# Reading a nanobody interface with ribosomal protein eL27A

The starting design is a 120-residue nanobody that sits against its target, the large ribosomal subunit protein eL27A, using both its binding loops (CDRs) and one face of its framework. Every structure and outcome here comes from computational prediction, and none has been measured.

Target sequence: MVKILKPGKVALITRGRFAGKKVVILQAIDQGSKSHPFGHAVVAGVERYPLKVTKSMGAKRIARRSRVKPFIKVVNYNHLMPTRYALELDNLKGLITADTFKEPTQRSAARKTVKKTFEEKYQSGKSAWFFTPLRF

Starting nanobody: EVQLVESGGGVVQPGRSLRLSCAASGFAFSEDEMHWVRQAPGKGLEWIGWIDDSGEKAYNPSLKSLVTISRDDSTNTLYLQMNSLRAEDTAIYYCARFDIDSDNYIDIYWGKGTLVTVSS

Co-folded model of the target and the binder:
């Protein structure tokens, strides 16, 4: 599990409110903690997907339609299904940990950082598959 | 058409071993990564493990000592060996694959599943 669940790896959540959602691993924690007795990962995903954009749109309209509503969650390893796909973390590398969720101000700041990073990735046109719903 | 067909399930006694098979067709099995997952009655999915095209493997840590995944590219067949079965291993077992080449989406393909019941 450790080799597969590295920062940047993409996985599916298999249980809970976000079951079926794609997430990227921000941090993997193999040894349990007091609040999480099993191996777990800090993950980020897309709660509300951005709208399509075209080359004919002005920059202001593109920015508005490219908005992303992210989520950040701590997920037990048993509730993740890893994939072979990865996403470059950019500004997220090393900045968001399980301890981030212990403080509401830090959690809010982390969510804003994830949102900004995801919106930049969507506007770049790379990793489009991450910003679309999984198809079954 | 991609097809995945699991087999080998049935009723087994606790402590016994069982080998499941997944017959694959409609894609280049030898070039692809394959997964095993299971779903216990009334529960969500649980990932069991993965094997890539080179035979490299990874397992769910809670199941690592109990399962072995293998593949036979000459018969397009994926296998799951399960040892020392317990009542909590009762589930429908599925093989699965991901495909990203479908219009900028990730598609997931499942078999119909094979039921394993561990009971005296």
């Amino acid at each position: 599990m450790v080799k597969i669940l590295k920062p940047g790896k993409v996985a599916l959540i298999t249980r809970g409110r976000f079951a079926g959602k794609k997430v990227v691993i921000l941090q993997a924690i193999d040894q349990g903690s007091k609040s999480h007795p099993f191996g777990h990962a800090v993950v980020a995903g897309v709660e509300r997907y951005p709208l399509k954009v075209t080359k004919s749109m002005g920059a202001k309209r593109i920015a508005r339609r490219s908005r992303v509503k992210p989520f950040i969650k701590v997920v037990n390893y048993n509730h993740l299904m890893p994939t072979r796909y990865a996403l470059e973390l950019d500004n997220l590398k090393g900045l968001i940990t399980a301890d981030t969720f212990k403080e509401p101000t830090q959690r809010s700041a982390a969510r804003k950082t994830v949102k900004k990073t995801f919106e930049e990735k969507y506007q770049s046109g790379k990793s489009a598959w991450f910003f679309t719903p999984l198809r079954f | 058409e991609v097809q995945l067909v699991e087999s080998g399930g049935g009723v087994v006694q606790p402590g016994r071993s069982l080998r499941l098979s997944c017959a694959a067709s409609g894609f280049a099995f030898s070039e692809d990564e394959m997964h095993w997952v299971r779903q216990a009655p009334g529960k969500g999915l649980e990932w069991i493990g993965w094997i890539d095209d080179s035979g490299e493997k990874a397992y769910n840590p809670s199941l690592k000592s109990l399962v072995t995944i293998s593949r036979d590219d000459s018969t397009n067949t994926l296998y799951l060996q399960m040892n020392s079965l317990r009542a909590e291993d009762t589930a429908i077992y599925y093989c699965a694959r991901f495909d990203i080449d479908s219009d900028n989406y990730i598609d997931i393909y499942w078999g119909k599943g094979t039921l394993v019941t561990v009971s005296s």

Numbering runs sequentially along each chain, without an antibody scheme. The nanobody's CDR3 lies along the target's C-terminal stretch, from Ala128 to Phe136, and reaches target Tyr85. CDR1 faces target Arg84 and Met81, CDR2 rests on target Ile4, and framework Trp47 covers target Met1, Met81 and Pro82. Each round mutates the running best, initially this design, and is judged against it.

## Round 1: Asp32Ser/Ile106Glu

Problem: What happens when Asp32Ser/Ile106Glu removes a charge from CDR1 and adds one to CDR3?

Solution: The variant is a far poorer predicted binder, with no reliable pose. Beforehand, Asp32 forms a salt bridge with target Arg84, and Ile106 nestles against target Tyr85, Trp129 and Leu134. Breaking the bridge or burying a carboxylate could each be costly, and this round cannot separate them.

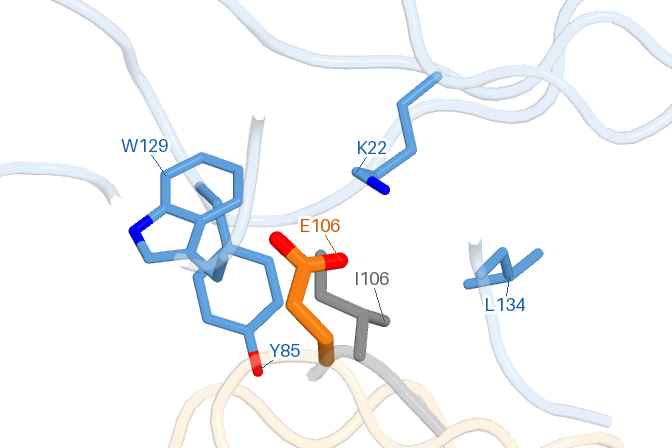
Ile106Glu laid onto the earlier pose, with the old side chain gray, the new one orange, and target Lys22, Tyr85, Trp129 and Leu134 blue. Here and below, any dashes link polar atoms that lie close in one sampled model; some don't hold up in repeat predictions, and the text doesn't count them.

## Round 2: Ile100Val/Tyr105Glu

Problem: How does CDR3 respond to the smaller side chains of Ile100Val/Tyr105Glu?

Solution: This is a much poorer predicted binder, and its placement is uncertain. Originally Ile100 touches target Tyr85 and Trp129, while Tyr105 lies against target Thr132 and Arg135. Both mutations remove packing surface, which may outweigh any attraction between glutamate and that arginine.

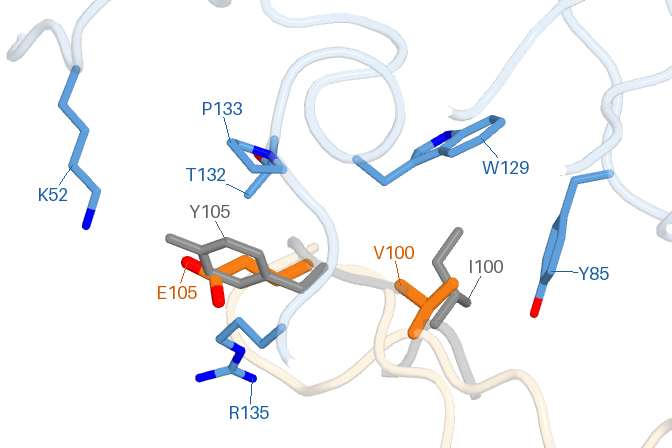
Ile100Val/Tyr105Glu with target Tyr85, Trp129, Thr132, Pro133 and Arg135.

## Round 3: Asp99Phe

Problem: What does Asp99Phe, an aromatic ring in place of a CDR3 acid, do?

Solution: It makes a poorer predicted binder that lacks a dependable pose. Asp99 only grazes target Tyr85, so lost contacts do not explain the result. The bulky, nonpolar ring might disturb the loop.

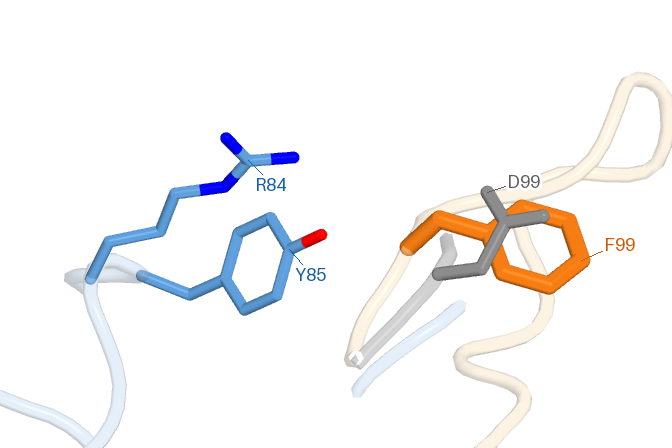
Asp99Phe with target Arg84 and Tyr85.

## Round 4: Asp32Tyr

Problem: How does the design fare with Asp32Tyr in CDR1?

Solution: It becomes a far poorer predicted binder and cannot be placed with confidence. Tyrosine has no negative charge to reproduce the salt bridge from Asp32 to target Arg84, and its size may add to the penalty.

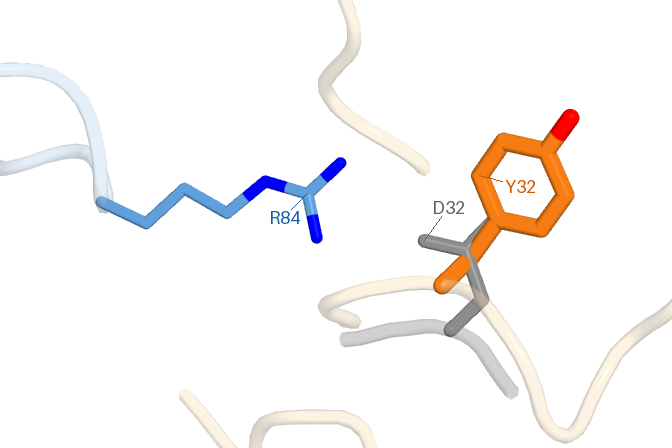
Asp32Tyr with target Arg84.

## Round 5: Trp50Arg

Problem: What follows when Trp50Arg swaps one large CDR2 side chain for another?

Solution: A much poorer predicted binder results, with no convincing pose. Trp50 offers a broad nonpolar face to target Ile4. Arginine probably suits that hydrocarbon neighbour less, and it brings positive charge toward an already basic protein.

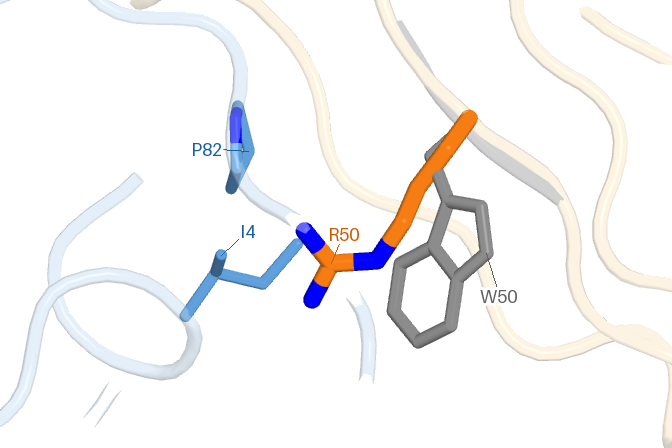
Trp50Arg laid onto the earlier pose, with target Ile4 and Pro82.

## Round 6: Asp107Pro

Problem: What is the effect of stiffening CDR3 with Asp107Pro?

Solution: The variant is a far poorer predicted binder whose position is unresolved. Asp107 rests against target Arg135 and pairs with its charge, while binder Ile106 and Ile108 hydrogen-bond to that arginine's backbone. Proline, with its constrained ring and missing amide hydrogen, plausibly distorts this strand-like pairing.

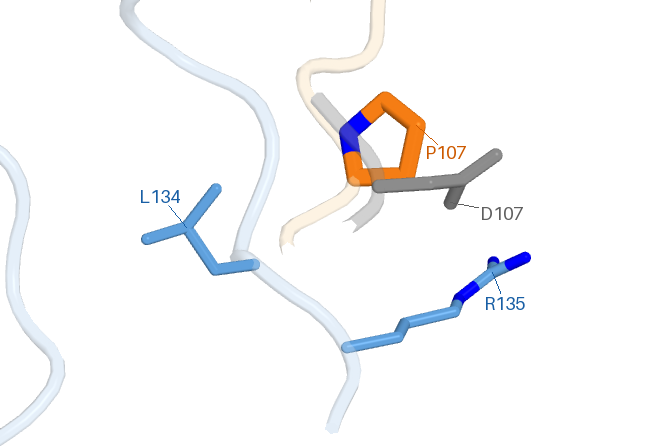
Asp107Pro with target Leu134 and Arg135.

## Round 7: His35Met

Problem: Does the more hydrophobic His35Met suit CDR1?

Solution: It gives a poorer predicted binder without a trustworthy pose, so the starting design remains the running best. His35 leans on target Met81. Methionine could in principle do likewise, so the cause is unclear, though histidine's shape or polarity may matter.

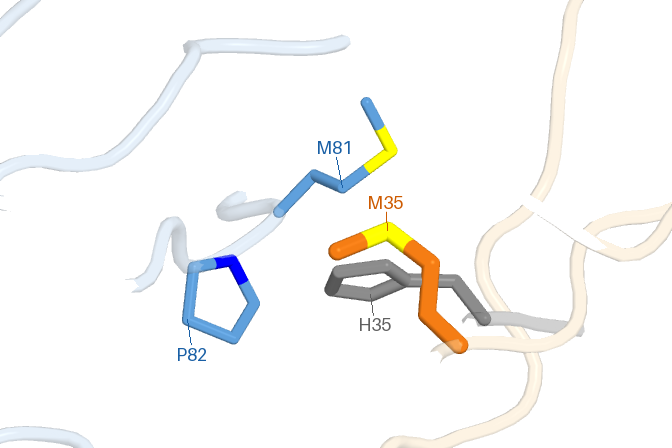
His35Met with target Met81 and Pro82.

## Round 8: Asp107Ser

Problem: What happens when Asp107Ser puts a small, neutral residue in CDR3?

Solution: The result is a far better predicted binder and becomes the running best. Serine gives up the salt bridge and only brushes target Arg135. Binder Asp103 now pairs with that arginine, and binder Tyr105 reaches target Pro133. The loop may settle more comfortably this way, even though binder Arg97 comes near the similarly charged target Arg84. Proline's penalty is therefore hard to blame on lost charge.

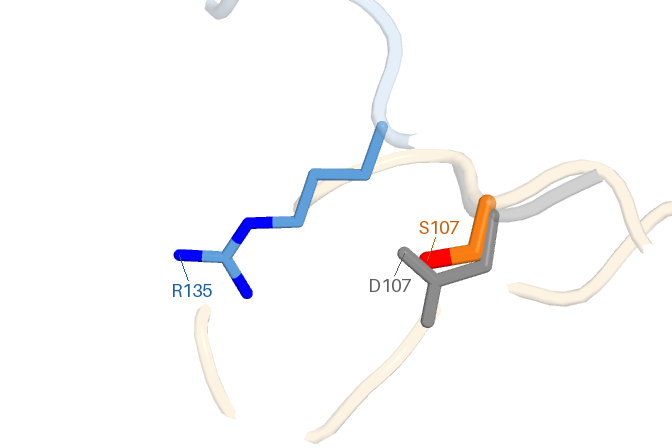
Asp107Ser with target Arg135.

## Round 9: Asp32Ser

Problem: What does Asp32Ser in CDR1 do on its own?

Solution: It yields a poorer predicted binder. The salt bridge to target Arg84 disappears, and serine finds no lasting partner. Binder Gly44 also loses its backbone hydrogen bond to target Arg15. Although binder Arg97 no longer sits near Arg84, that relief apparently does not compensate. Every substitution tried here points toward keeping the acid.

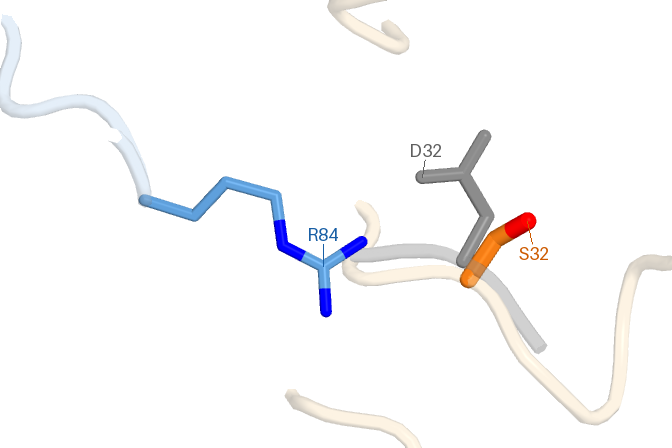
Asp32Ser with target Arg84.

## Round 10: Ile108Leu

Problem: Does moving a side-chain branch in CDR3, through Ile108Leu, matter?

Solution: The variant is a better predicted binder and is carried forward. Ile108 touches target Met81, Leu134 and Phe136. Leucine keeps only Phe136 among these, along with the backbone bond to target Arg135. Binder Phe98 now reaches Leu134, while binder Trp110 leaves Phe136. The benefit may come from neighbouring side chains fitting together more easily.

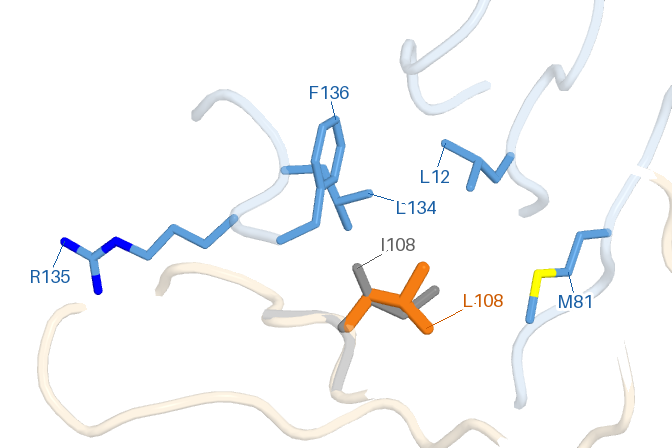
Ile108Leu with target Leu12, Met81, Leu134, Arg135 and Phe136.

## Round 11: Asp99His

Problem: How does CDR3 take the polar ring of Asp99His?

Solution: It is about as good a predicted binder, and the running best stands. Aspartate skims target Arg84 and Tyr85, and histidine skims only Tyr85. Binder Arg97 also ceases to sit close to Arg84. The acid at this peripheral position seems dispensable.

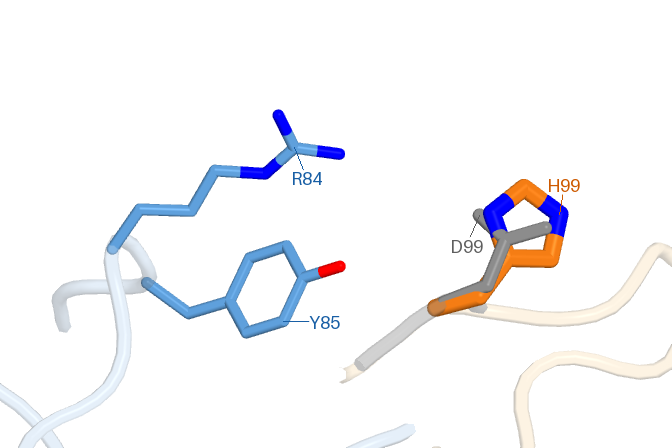
Asp99His with target Arg84 and Tyr85.

## Round 12: Phe98Leu

Problem: What changes when Phe98Leu replaces a CDR3 ring with a branched chain?

Solution: Predicted binding is essentially unchanged, and Phe98 stays. Leucine still meets target Met81 and Thr83, but loses the contact with target Leu134 and a backbone hydrogen bond to target Arg84. Binder Arg97 is again clear of that arginine. A smaller hydrophobic residue appears sufficient.

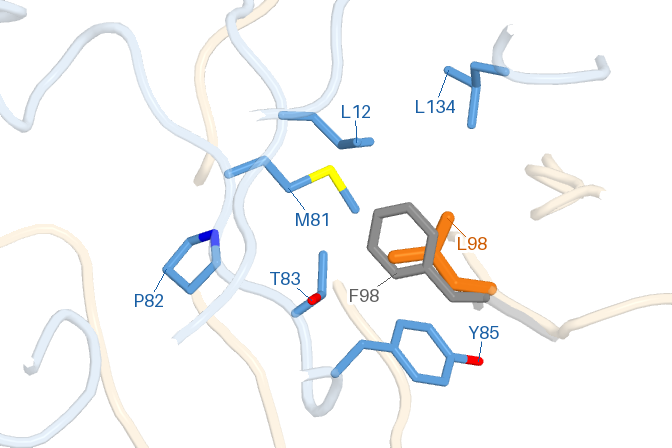
Phe98Leu with target Leu12, Met81, Thr83 and Leu134.

## Round 13: Asp101Ala/Tyr105Ser

Problem: What comes of trimming CDR3 side chains with Asp101Ala/Tyr105Ser?

Solution: The pair makes a poorer predicted binder. Alanine cannot maintain Asp101's salt bridge to target Arg135. Serine still touches that arginine but loses tyrosine's reach to target Thr132 and Pro133. Binder Asn104 also lets go of target Ala128 and Thr132. The loop seems to loosen, although neither mutation can be singled out.

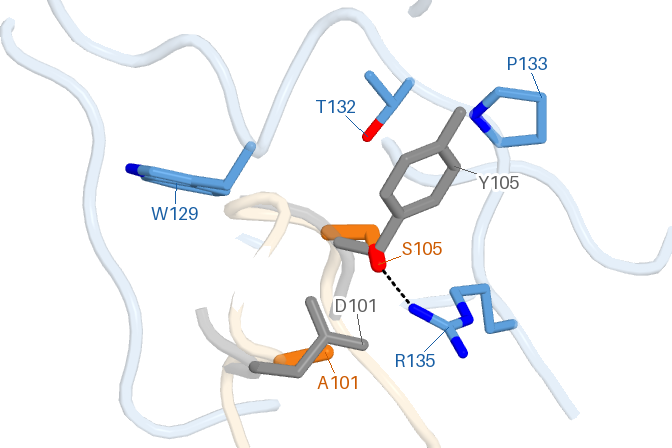
Asp101Ala/Tyr105Ser with target Trp129, Thr132, Pro133 and Arg135.

## Round 14: Asn104Lys

Problem: How does a positive charge in CDR3, from Asn104Lys, play out?

Solution: This is a comparable predicted binder and is not adopted. Lysine loses the contact with target Ala128 but preserves the backbone hydrogen bond to target Thr132. Binder Asp103 trades its bridge to target Arg135 for a backbone bond with target Trp129. Binder Leu108 gains target Leu134, while binder Tyr105 leaves target Pro133. These shifts may roughly cancel.

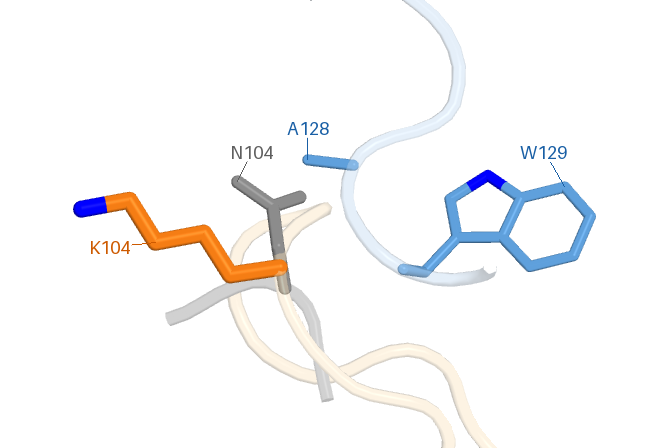
Asn104Lys with target Ala128 and Trp129.

## Round 15: Glu33Gln/Ile106Met

Problem: What happens when Glu33Gln/Ile106Met neutralizes a CDR1 acid and lengthens a CDR3 side chain?

Solution: A better predicted binder emerges and takes over as the running best. Glutamine lies against target Arg84 as glutamate does. Methionine retains isoleucine's contacts with target Lys22, Tyr85, Trp129 and Leu134, and its backbone bond to target Arg135.

Elsewhere, binder Phe98 gains target Leu12, and binder Asn104 bonds to the backbone of target Trp129. Binder Arg97 draws away from Arg84, while binder Trp50 and Tyr105 lose target Ile4 and Pro133, respectively. Flexible methionine may let the loop reseat, but the credit belongs to the pair.

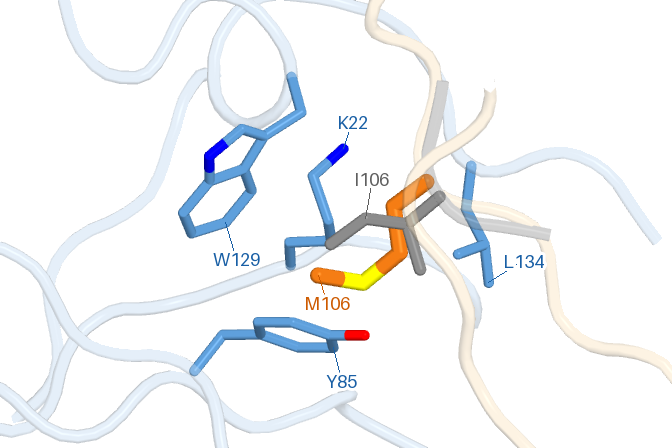
Ile106Met with target Lys22, Tyr85, Trp129 and Leu134.

## Round 16: Phe98Leu/Asp99Met

Problem: What do the adjacent CDR3 mutations Phe98Leu/Asp99Met do together?

Solution: They give a similar predicted binder, leaving the running best in place. Leucine holds target Leu12 and Thr83 but releases target Met81 and Leu134. Methionine, like the aspartate, hardly engages target Tyr85, and only grazes target Arg84. Possibly in compensation, binder Trp50 regains target Ile4, and binder Ile100 adds a backbone hydrogen bond to Tyr85.

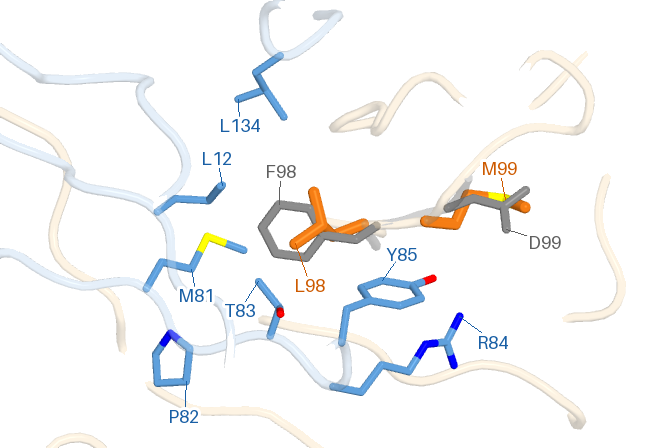
Phe98Leu/Asp99Met with target Leu12, Met81, Thr83, Arg84, Tyr85 and Leu134.

## Round 17: Asp103Trp

Problem: How does CDR3 handle the much larger side chain of Asp103Trp?

Solution: The variant is neither a better nor a poorer predicted binder to any clear degree, and is not kept. Asp103's salt bridge to target Arg135 vanishes, and tryptophan makes no consistent contact. Binder Ser107 now rests against that arginine, which may be adequately served by binder Asp101.

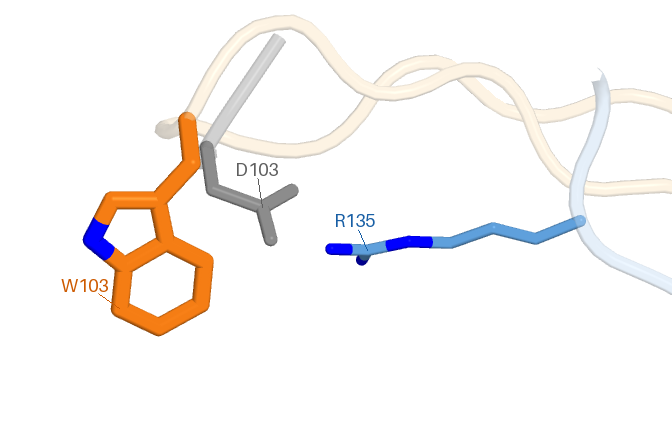
Asp103Trp with target Arg135.

## The final design and the target's preferences

The overall best carries Glu33Gln/Ile106Met/Asp107Ser/Ile108Leu. It is a far better predicted binder than the start, with a confidently modelled interface.

Final nanobody: EVQLVESGGGVVQPGRSLRLSCAASGFAFSEDQMHWVRQAPGKGLEWIGWIDDSGEKAYNPSLKSLVTISRDDSTNTLYLQMNSLRAEDTAIYYCARFDIDSDNYMSLYWGKGTLVTVSS

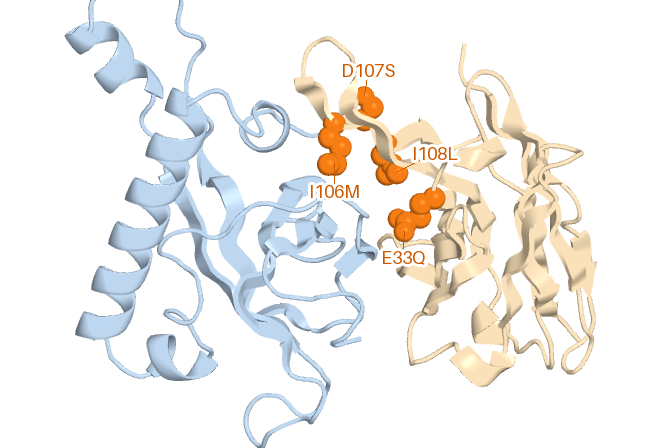
The whole final complex, with the target pale blue, the binder pale orange, and side chains that differ from the start as orange spheres.

The predictions favor a CDR3 whose backbone pairs with target Arg135 through binder positions 106 and 108. Between them, serine is strongly preferred to aspartate, and leucine is preferred to isoleucine at 108. Hydrophobic Ile100 and Met106 cover target Tyr85 and Trp129, while binder position 98 accepts phenylalanine or leucine. Binder Tyr105 and Asp101 look worth keeping, although the evidence for them, as for positions 100 and 106, comes from paired mutations.

Outside CDR3, the predictions favor binder Asp32 opposite target Arg84, His35 against target Met81, and tryptophan over arginine at position 50. Binder positions 99, 103 and 104 tolerate some variety. The changes to avoid are proline at 107, phenylalanine at 99, loss of the acid at 32, and probably a charge at 106 or a smaller side chain at 105.